Interviewer: The target is a VRR-NUC domain-containing protein, possibly a single domain of it.

Target sequence: MRESDIQKKAMVALTKAGCKVFRANAGKFLSLDGQHVIQGLPNGFFDLFGFRVSDHQMFFIEMKTKKGRPRESQKRFHEMLTSCGVIHGIARSPEDAVKIVREELIGYGF

Starting nanobody, numbered sequentially along the chain: QVQLVESGGGLVQVGGSLRLSCVVSGSIKDLPKIGWYRQAPGKRREMVADINGLGVTNYAGSVKGRFTISRDNAKKTSYLQMNNVKPEDTGVYYCRLRGYANYWGQGTQVTVSS

Predicted starting complex, target first:
């Protein structure tokens, strides 16, 4: 199963678990006229972010295949989130994603 | 192999003070968020206070202004200073470490008497 397929299933599972979840687009983009570089979310930002509806706690989830490892920029993002005490981790399945949020884990999979 | 041991519980008079300690030991690199929870007989375990790695604190409404959470990273220890205690504060107090897993201590009893 490709990473994008696992990600879609994770978003569905998180929604069913009472979350609002969004896919993040990091990096730089060209404007529609091609004349400007637009800075998106910073490199290392995780694939998914959102909040639990019941208490508005934010979460950040990086999707990886079984063998995928975090990039250095993602490790730095993880370190910042850890110091701030924010729910986050690496999910290698939809079940991992739900576990991270429901158990309020900080740094799962790092 | 992460262990949390609470101490400092006991009998305290209404309006008095008590300080709880939670020592974290074992193979753990950092302490992302440490919290204190309590459970009275017949009730659900509830959050009392927590503190993150930057020292930012959060308190339950029922204890705000009376309890103070702190941490000493060098000693891997969290403290809960309980002031002006009320009978409603009676219960077993548990330390929780939130990290790549949840770790709980075994609890320390606090009993508030008149």
């Amino acid at each position: 199963m490709r990473e994008s397929d696992i990600q879609k299933k994770a978003m569905v599972a998180l929604t069913k678990a009472g979350c609002k979840v969004f896919r993040a687009n990091a990096g730089k983009f060209l404007s529609l006229d091609g004349q400007h570089v637009i800075q998106g979310l910073p490199n290392g930002f995780f694939d998914l972010f959102g909040f639990r509806v019941s208490d508005h706690q934010m979460f950040f989830i990086e999707m990886k295949t079984k063998k995928g490892r975090p990039r250095e920029s993602q490790k730095r993002f993880h370190e910042m989130l850890t110091s701030c005490g924010v729910i986050h981790g690496i999910a290698r399945s939809p079940e991992d994603a739900v576990k991270i949020v429901r158990e309020e884990l900080i740094g799962y999979g790092f | 192999q992460v262990q949390l041991v609470e101490s400092g519980g006991g009998l305290v008079q209404v309006g008095g003070s008590l300080r709880l300690s939670c020592v974290v030991s074992g193979s753990i690199k950092d302490l992302p968020k440490i919290g204190w929870y309590r459970q009275a007989p017949g009730k659900r375990r509830e959050m009392v206070a927590d503190i993150n790695g930057l020292g930012v604190t959060n308190y339950a409404g029922s204890v705000k202004g009376r309890f103070t959470i702190s941490r000493d990273n060098a000693k891997k220890t969290s403290y809960l200073q309980m002031n002006n205690v009320k009978p409603e504060d009676t219960g077993v107090y548990y330390c929780r470490l939130r990290g790549y897993a949840n770790y709980w201590g075994q609890g320390t009893q606090v009993t508030v008497s008149s």

The structures and binding effects here are model predictions, so experiments might show something different.

What does K33L/Y100E do to the binder?

Designer: It gives a predicted gain and becomes the template. In CDR1, L33 rests against target I106 as K33 did, and in CDR3, E100 keeps the backbone hydrogen bond to the same residue. An uncharged leucine may be a better neighbour for isoleucine, but the contacts are unchanged and either substitution could be responsible.

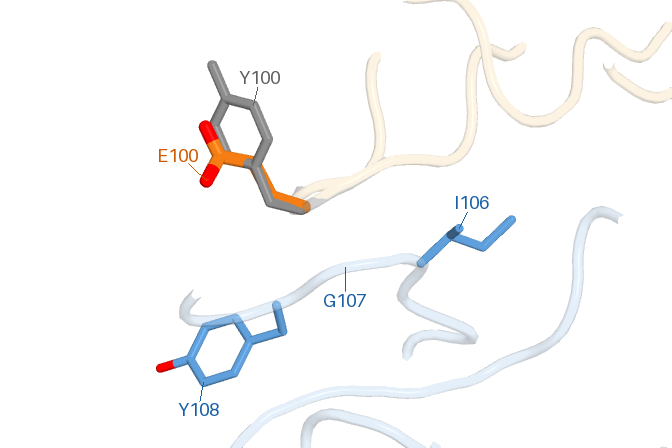
Y100E beside target I106, G107 and Y108, with the old side chain gray, the new one orange and target residues blue, as in all close-ups. In every panel, a dashed line is a polar contact in that particular model; the discussion ignores those that don't recur across predictions.

Interviewer: How does P32A/L54F compare with that template?

Designer: Predicted affinity is much lower. The binder's P32 touches target T82 and I106, whereas alanine reaches only I106. In CDR2, F54 lies against target S83 and C84 just as leucine does, so the larger ring finds no new partner. The pair leaves open which change costs more.

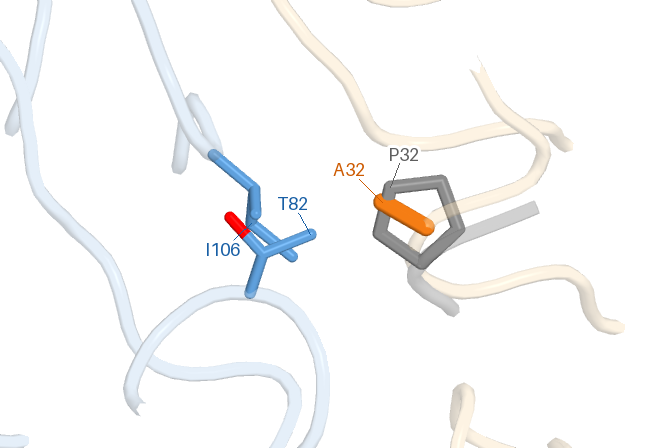
P32A with target T82 and I106.

Interviewer: What about N102S, in CDR3?

Designer: That is a predicted loss. The binder's N102 hydrogen bonds to the backbone of target E103, while serine only grazes E103 and L105. Its shorter side chain probably cannot span the gap, so N102 stays.

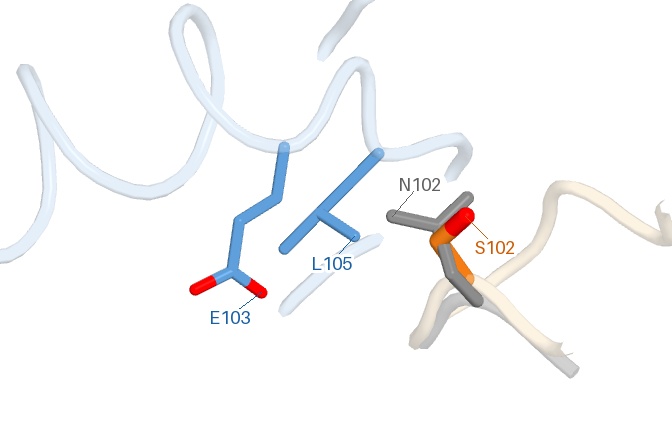
N102S with target E103 and L105.

Interviewer: And G53L, in CDR2?

Designer: It is predicted to be advantageous, and joins K33L/Y100E in the template. The binder's glycine offers only a backbone hydrogen bond to target S83. That bond is not seen in this model, but leucine lies against both T82 and S83. Covering more of the target's helix is the likely benefit.

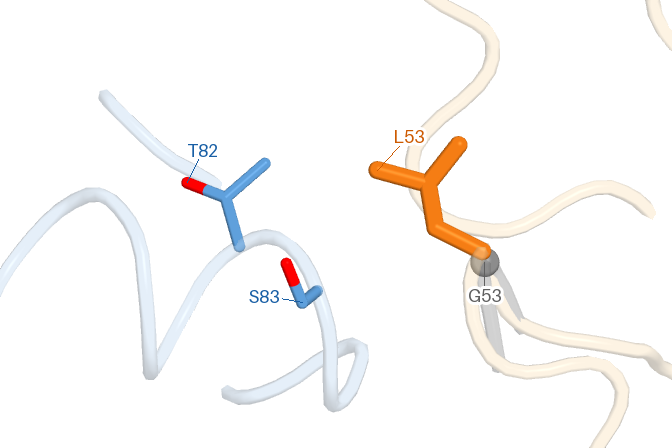
G53L with target T82 and S83.

Interviewer: What happens with L33E/L53N?

Designer: There is a large predicted loss, and no reliable binding arrangement emerges. The template's L33 covers target I106, and its L53 covers T82 and S83. Making both polar may weaken those contacts together, though I cannot separate their effects.

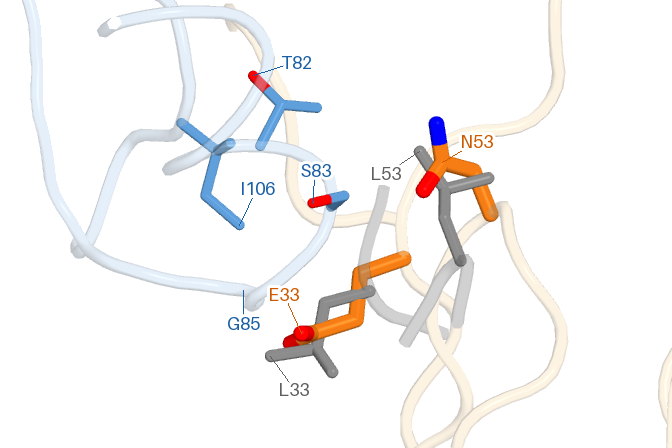
L33E/L53N with target T82, S83, G85 and I106.

Interviewer: How does P32A/R98L fare?

Designer: It is predicted to be very damaging, and the binder's position becomes uncertain. Besides shortening the residue that touches target T82, it removes a versatile CDR3 arginine. R98 forms a salt bridge with target E104, hydrogen bonds to that residue's backbone and leans on I106. A leucine side chain can supply neither polar interaction, which may explain the result.

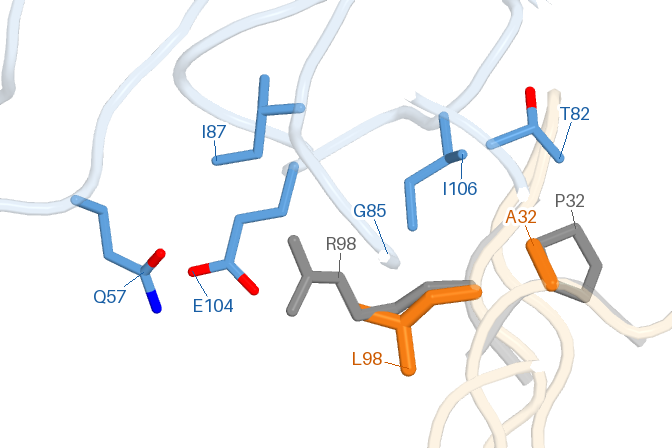
R98L/P32A with target Q57, T82, G85, I87, E104 and I106.

Interviewer: What comes of N52F/L54P, both in CDR2?

Designer: Predicted affinity falls sharply, with no dependable model of the complex. The template's N52 hydrogen bonds to the backbone of target C84, which a phenylalanine side chain cannot do. Proline replaces the leucine touching target S83 and restricts the loop's backbone. Either could unsettle the loop.

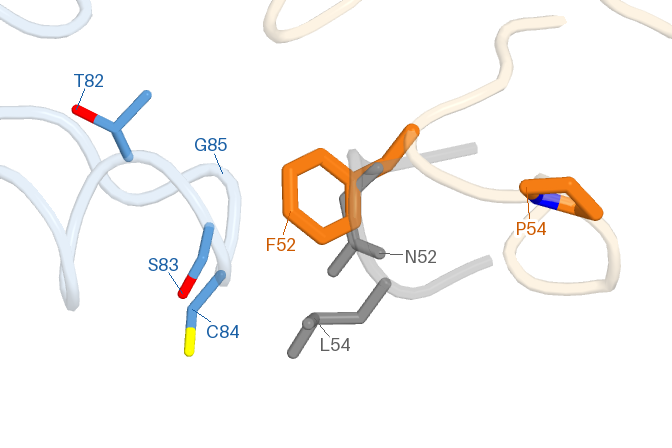
N52F/L54P with target T82, S83, C84 and G85.

Interviewer: And L54F combined with R98L?

Designer: This is also a large predicted loss, and the binder cannot be placed with confidence. It alters the contact with target S83 while removing the arginine's bonds to target E104. Both substitutions have appeared in other heavily penalized pairs, but neither has appeared alone.

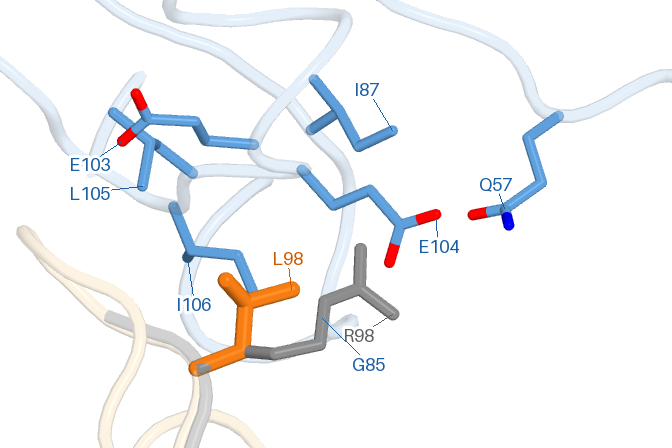
R98L, with the variant laid onto the earlier design's pose, beside target Q57, G85, I87 and E103 to I106.

Interviewer: What is the result of L33F/L54T?

Designer: Predicted affinity is lower. The binder's F33 keeps target I106 and also reaches G85, and T54 still touches target S83. However, the neighbouring L53 loses its contact with target T82. The loop may have shifted, and the extra contact at position 33 does not appear to compensate.

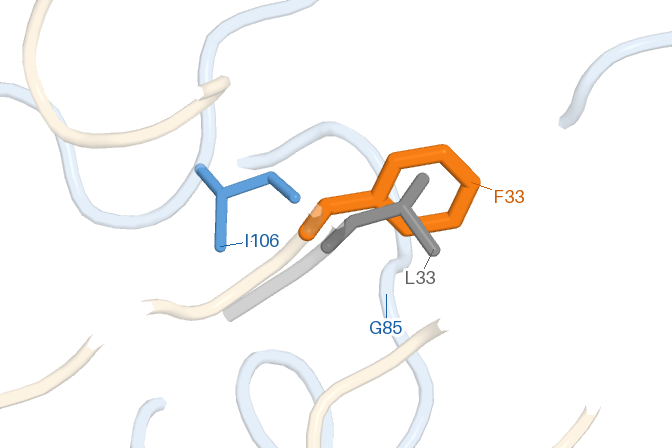
L33F with target G85 and I106.

Interviewer: Where does L33D/G99S come out?

Designer: It is predicted to be tolerated, about level with the template, which stays as it is. The binder's D33 hardly reaches target I106, while S99 retains glycine's backbone hydrogen bond to it. Meanwhile, the binder's R98 gains a hydrogen bond to the backbone of target G85 and settles against E104. That may offset the weaker contact at 33, so a hydrophobic residue is not essential there.

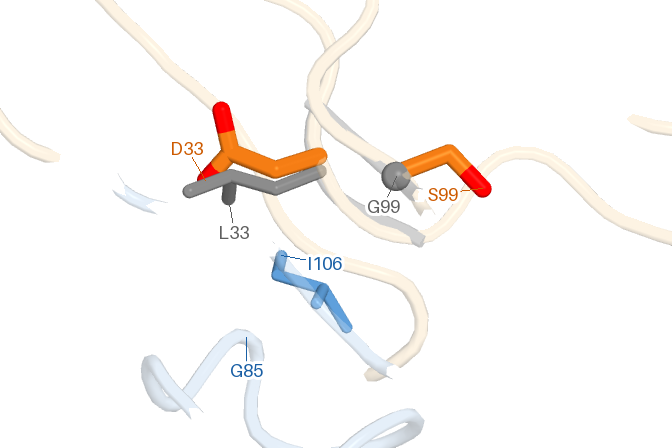
G99S/L33D with target G85 and I106.

Interviewer: What about P32A/E100T?

Designer: Predicted affinity is essentially unchanged, and neither substitution is kept. The binder's A32 again loses target T82. Its T100 keeps the backbone bond to target I106 and adds contact with G107 and Y108, so the changes may balance. Since P32A can be accommodated here, L54F and R98L become the stronger suspects in its earlier pairings.

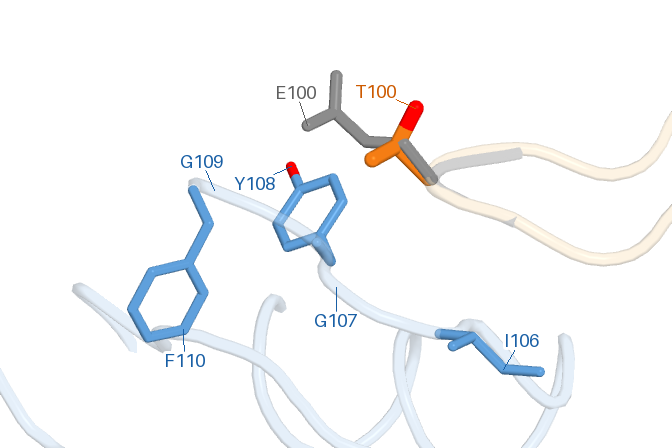
E100T with target I106, G107, Y108, G109 and F110.

Interviewer: How does L33A/G99S do?

Designer: The predicted loss is large, with no trustworthy placement on the target. G99S is tolerated alongside D33, so the difference points to the binder's alanine, at least in this combination. Less coverage of target I106 cannot be the whole reason, because aspartate scarcely touches it either. The contacts leave this unexplained.

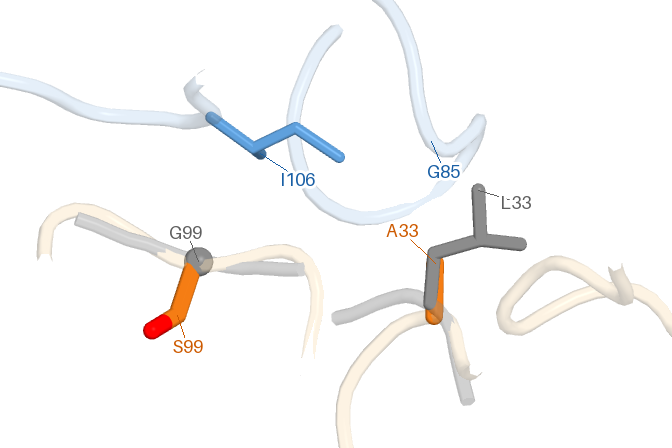
G99S/L33A with target G85 and I106.

Interviewer: What does R96K/N102T do in CDR3?

Designer: It is predicted to be strongly damaging. Yet the binder's K96 keeps the salt bridge to target E104, T102 keeps the hydrogen bond to the backbone of target E103, and R98 gains contact with E104. Nothing in those contacts accounts for the drop. A chemically similar replacement can preserve a bond without preserving predicted affinity.

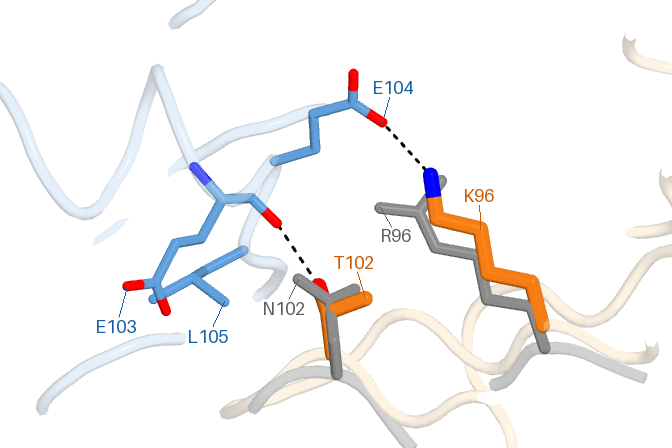
N102T/R96K with target E103, E104 and L105.

Interviewer: And L33I/N102K?

Designer: Predicted affinity is far lower. The binder's I33 touches target G85 as well as I106, and R98 again gains contact with target E104. K102 lies against target E103 but loses the hydrogen bond to its backbone, and forms no salt bridge despite the opposite charges. That lost bond is a plausible cost, as with N102S, though isoleucine may contribute too.

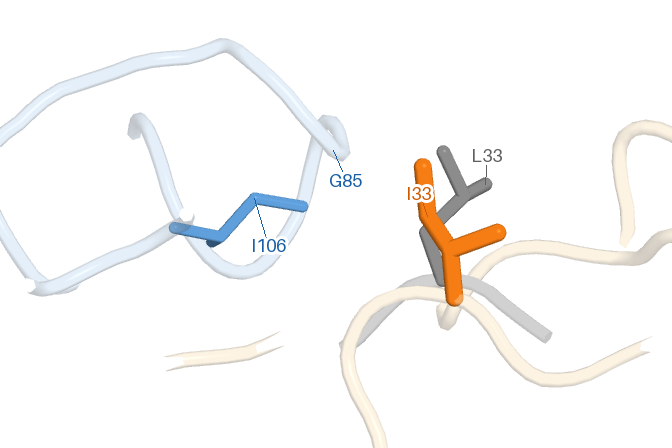
L33I with target G85 and I106.

Interviewer: What happens with L54W by itself?

Designer: It brings a large predicted loss. The binder's leucine touches only target S83, whereas tryptophan hydrogen bonds to S83 and also reaches C84, so the added contacts do not explain the outcome. Together with the L54F pairs, it suggests that this position accommodates aromatic rings poorly.

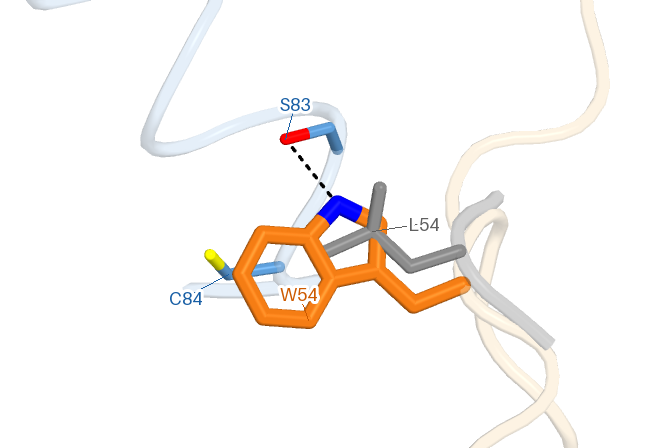
L54W with target S83 and C84.

Interviewer: How does N52D compare?

Designer: Predicted affinity is lower. The binder's aspartate still sits against target C84 but loses the hydrogen bond to its backbone. Asparagine's amide can donate a hydrogen bond, while the similarly shaped carboxylate cannot, so a donor is probably what this spot needs.

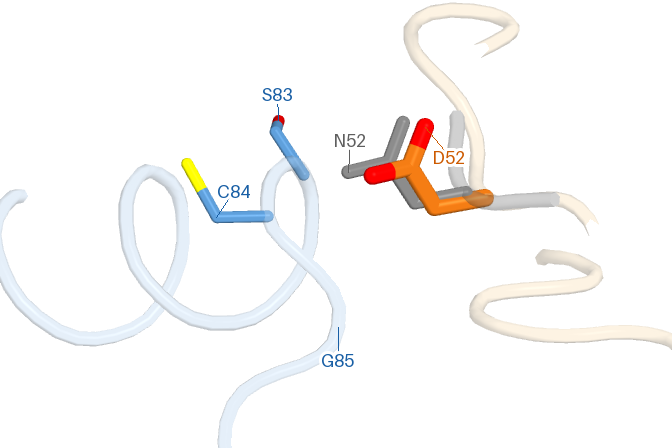
N52D with target S83, C84 and G85.

Interviewer: What about R98Y/G99S?

Designer: That pair is predicted to be damaging. The binder's Y98 lies against target E104 and I106, but both the salt bridge and the hydrogen bond to E104 disappear. S99 keeps its backbone bond to target I106, making the missing arginine the likelier cause. Tyrosine seems to replace its bulk without replacing its polar interactions.

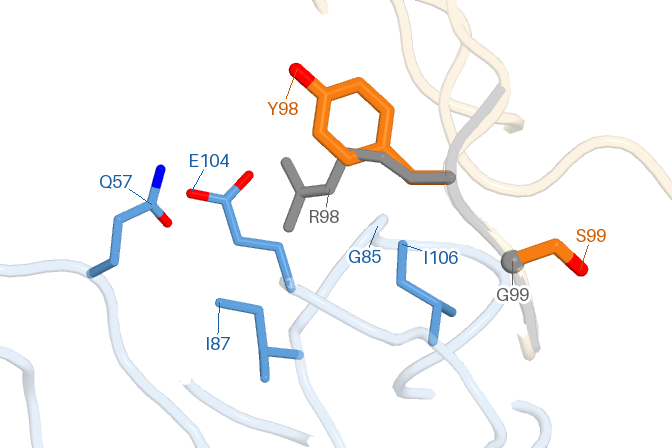
R98Y/G99S with target Q57, G85, I87, E104 and I106.

Interviewer: And T57A/G99T?

Designer: It yields a predicted gain and becomes the template. The binder's position 57, in CDR2, has no persistent contact with the target before or after. T99 makes the same backbone hydrogen bond to target I106 as glycine. Threonine might stiffen CDR3 in a useful shape, but the contacts offer no explanation, and neither substitution is isolated.

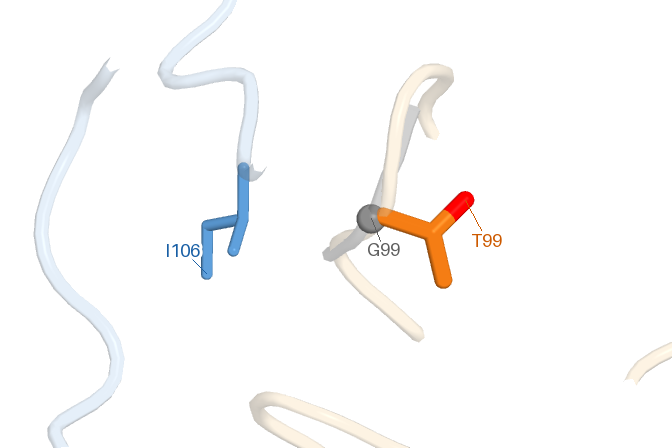
G99T with target I106.

Interviewer: Which design comes out best overall?

Designer: The one carrying K33L/G53L/T57A/G99T/Y100E. Its predicted affinity is far higher than the starting design's, and its interface is modelled with confidence. Here the binder's L53 both covers target T82 and S83 and makes the backbone hydrogen bond to S83.

Final sequence: QVQLVESGGGLVQVGGSLRLSCVVSGSIKDLPLIGWYRQAPGKRREMVADINLLGVANYAGSVKGRFTISRDNAKKTSYLQMNNVKPEDTGVYYCRLRTEANYWGQGTQVTVSS

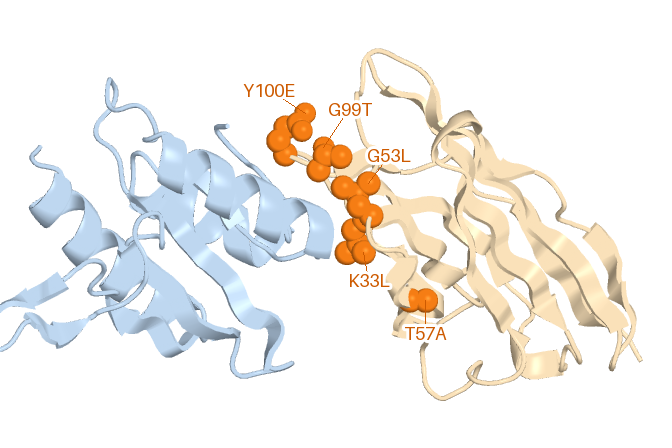
The whole final complex, with the target pale blue, the binder pale orange and side chains that differ from the start as orange spheres.

Interviewer: So what does this target want from a binder?

Designer: The predictions favor a binder that engages two patches. At target T82 to C84, they favor leucine at binder position 53 for coverage, asparagine at 52 to bond with the C84 backbone, and leucine at 54. Aromatic rings at 54 and aspartate at 52 are best avoided.

At target E103 to I106, they favor arginines at binder positions 96 and 98 facing E104, and asparagine at 102 bonding to the E103 backbone. Every variant replacing one of these has lower predicted affinity, although most carry a second substitution. Binder positions 99 and 100 hold target I106 through their backbones and allow some variety, with threonine and glutamate in the best design.

The binder's P32 links the two patches and L33 covers target I106, though each can be replaced in certain combinations. Extra contacts alone are a poor guide: the predictions favor adding coverage while keeping the side chains that bond to the target's C84, E103 and E104.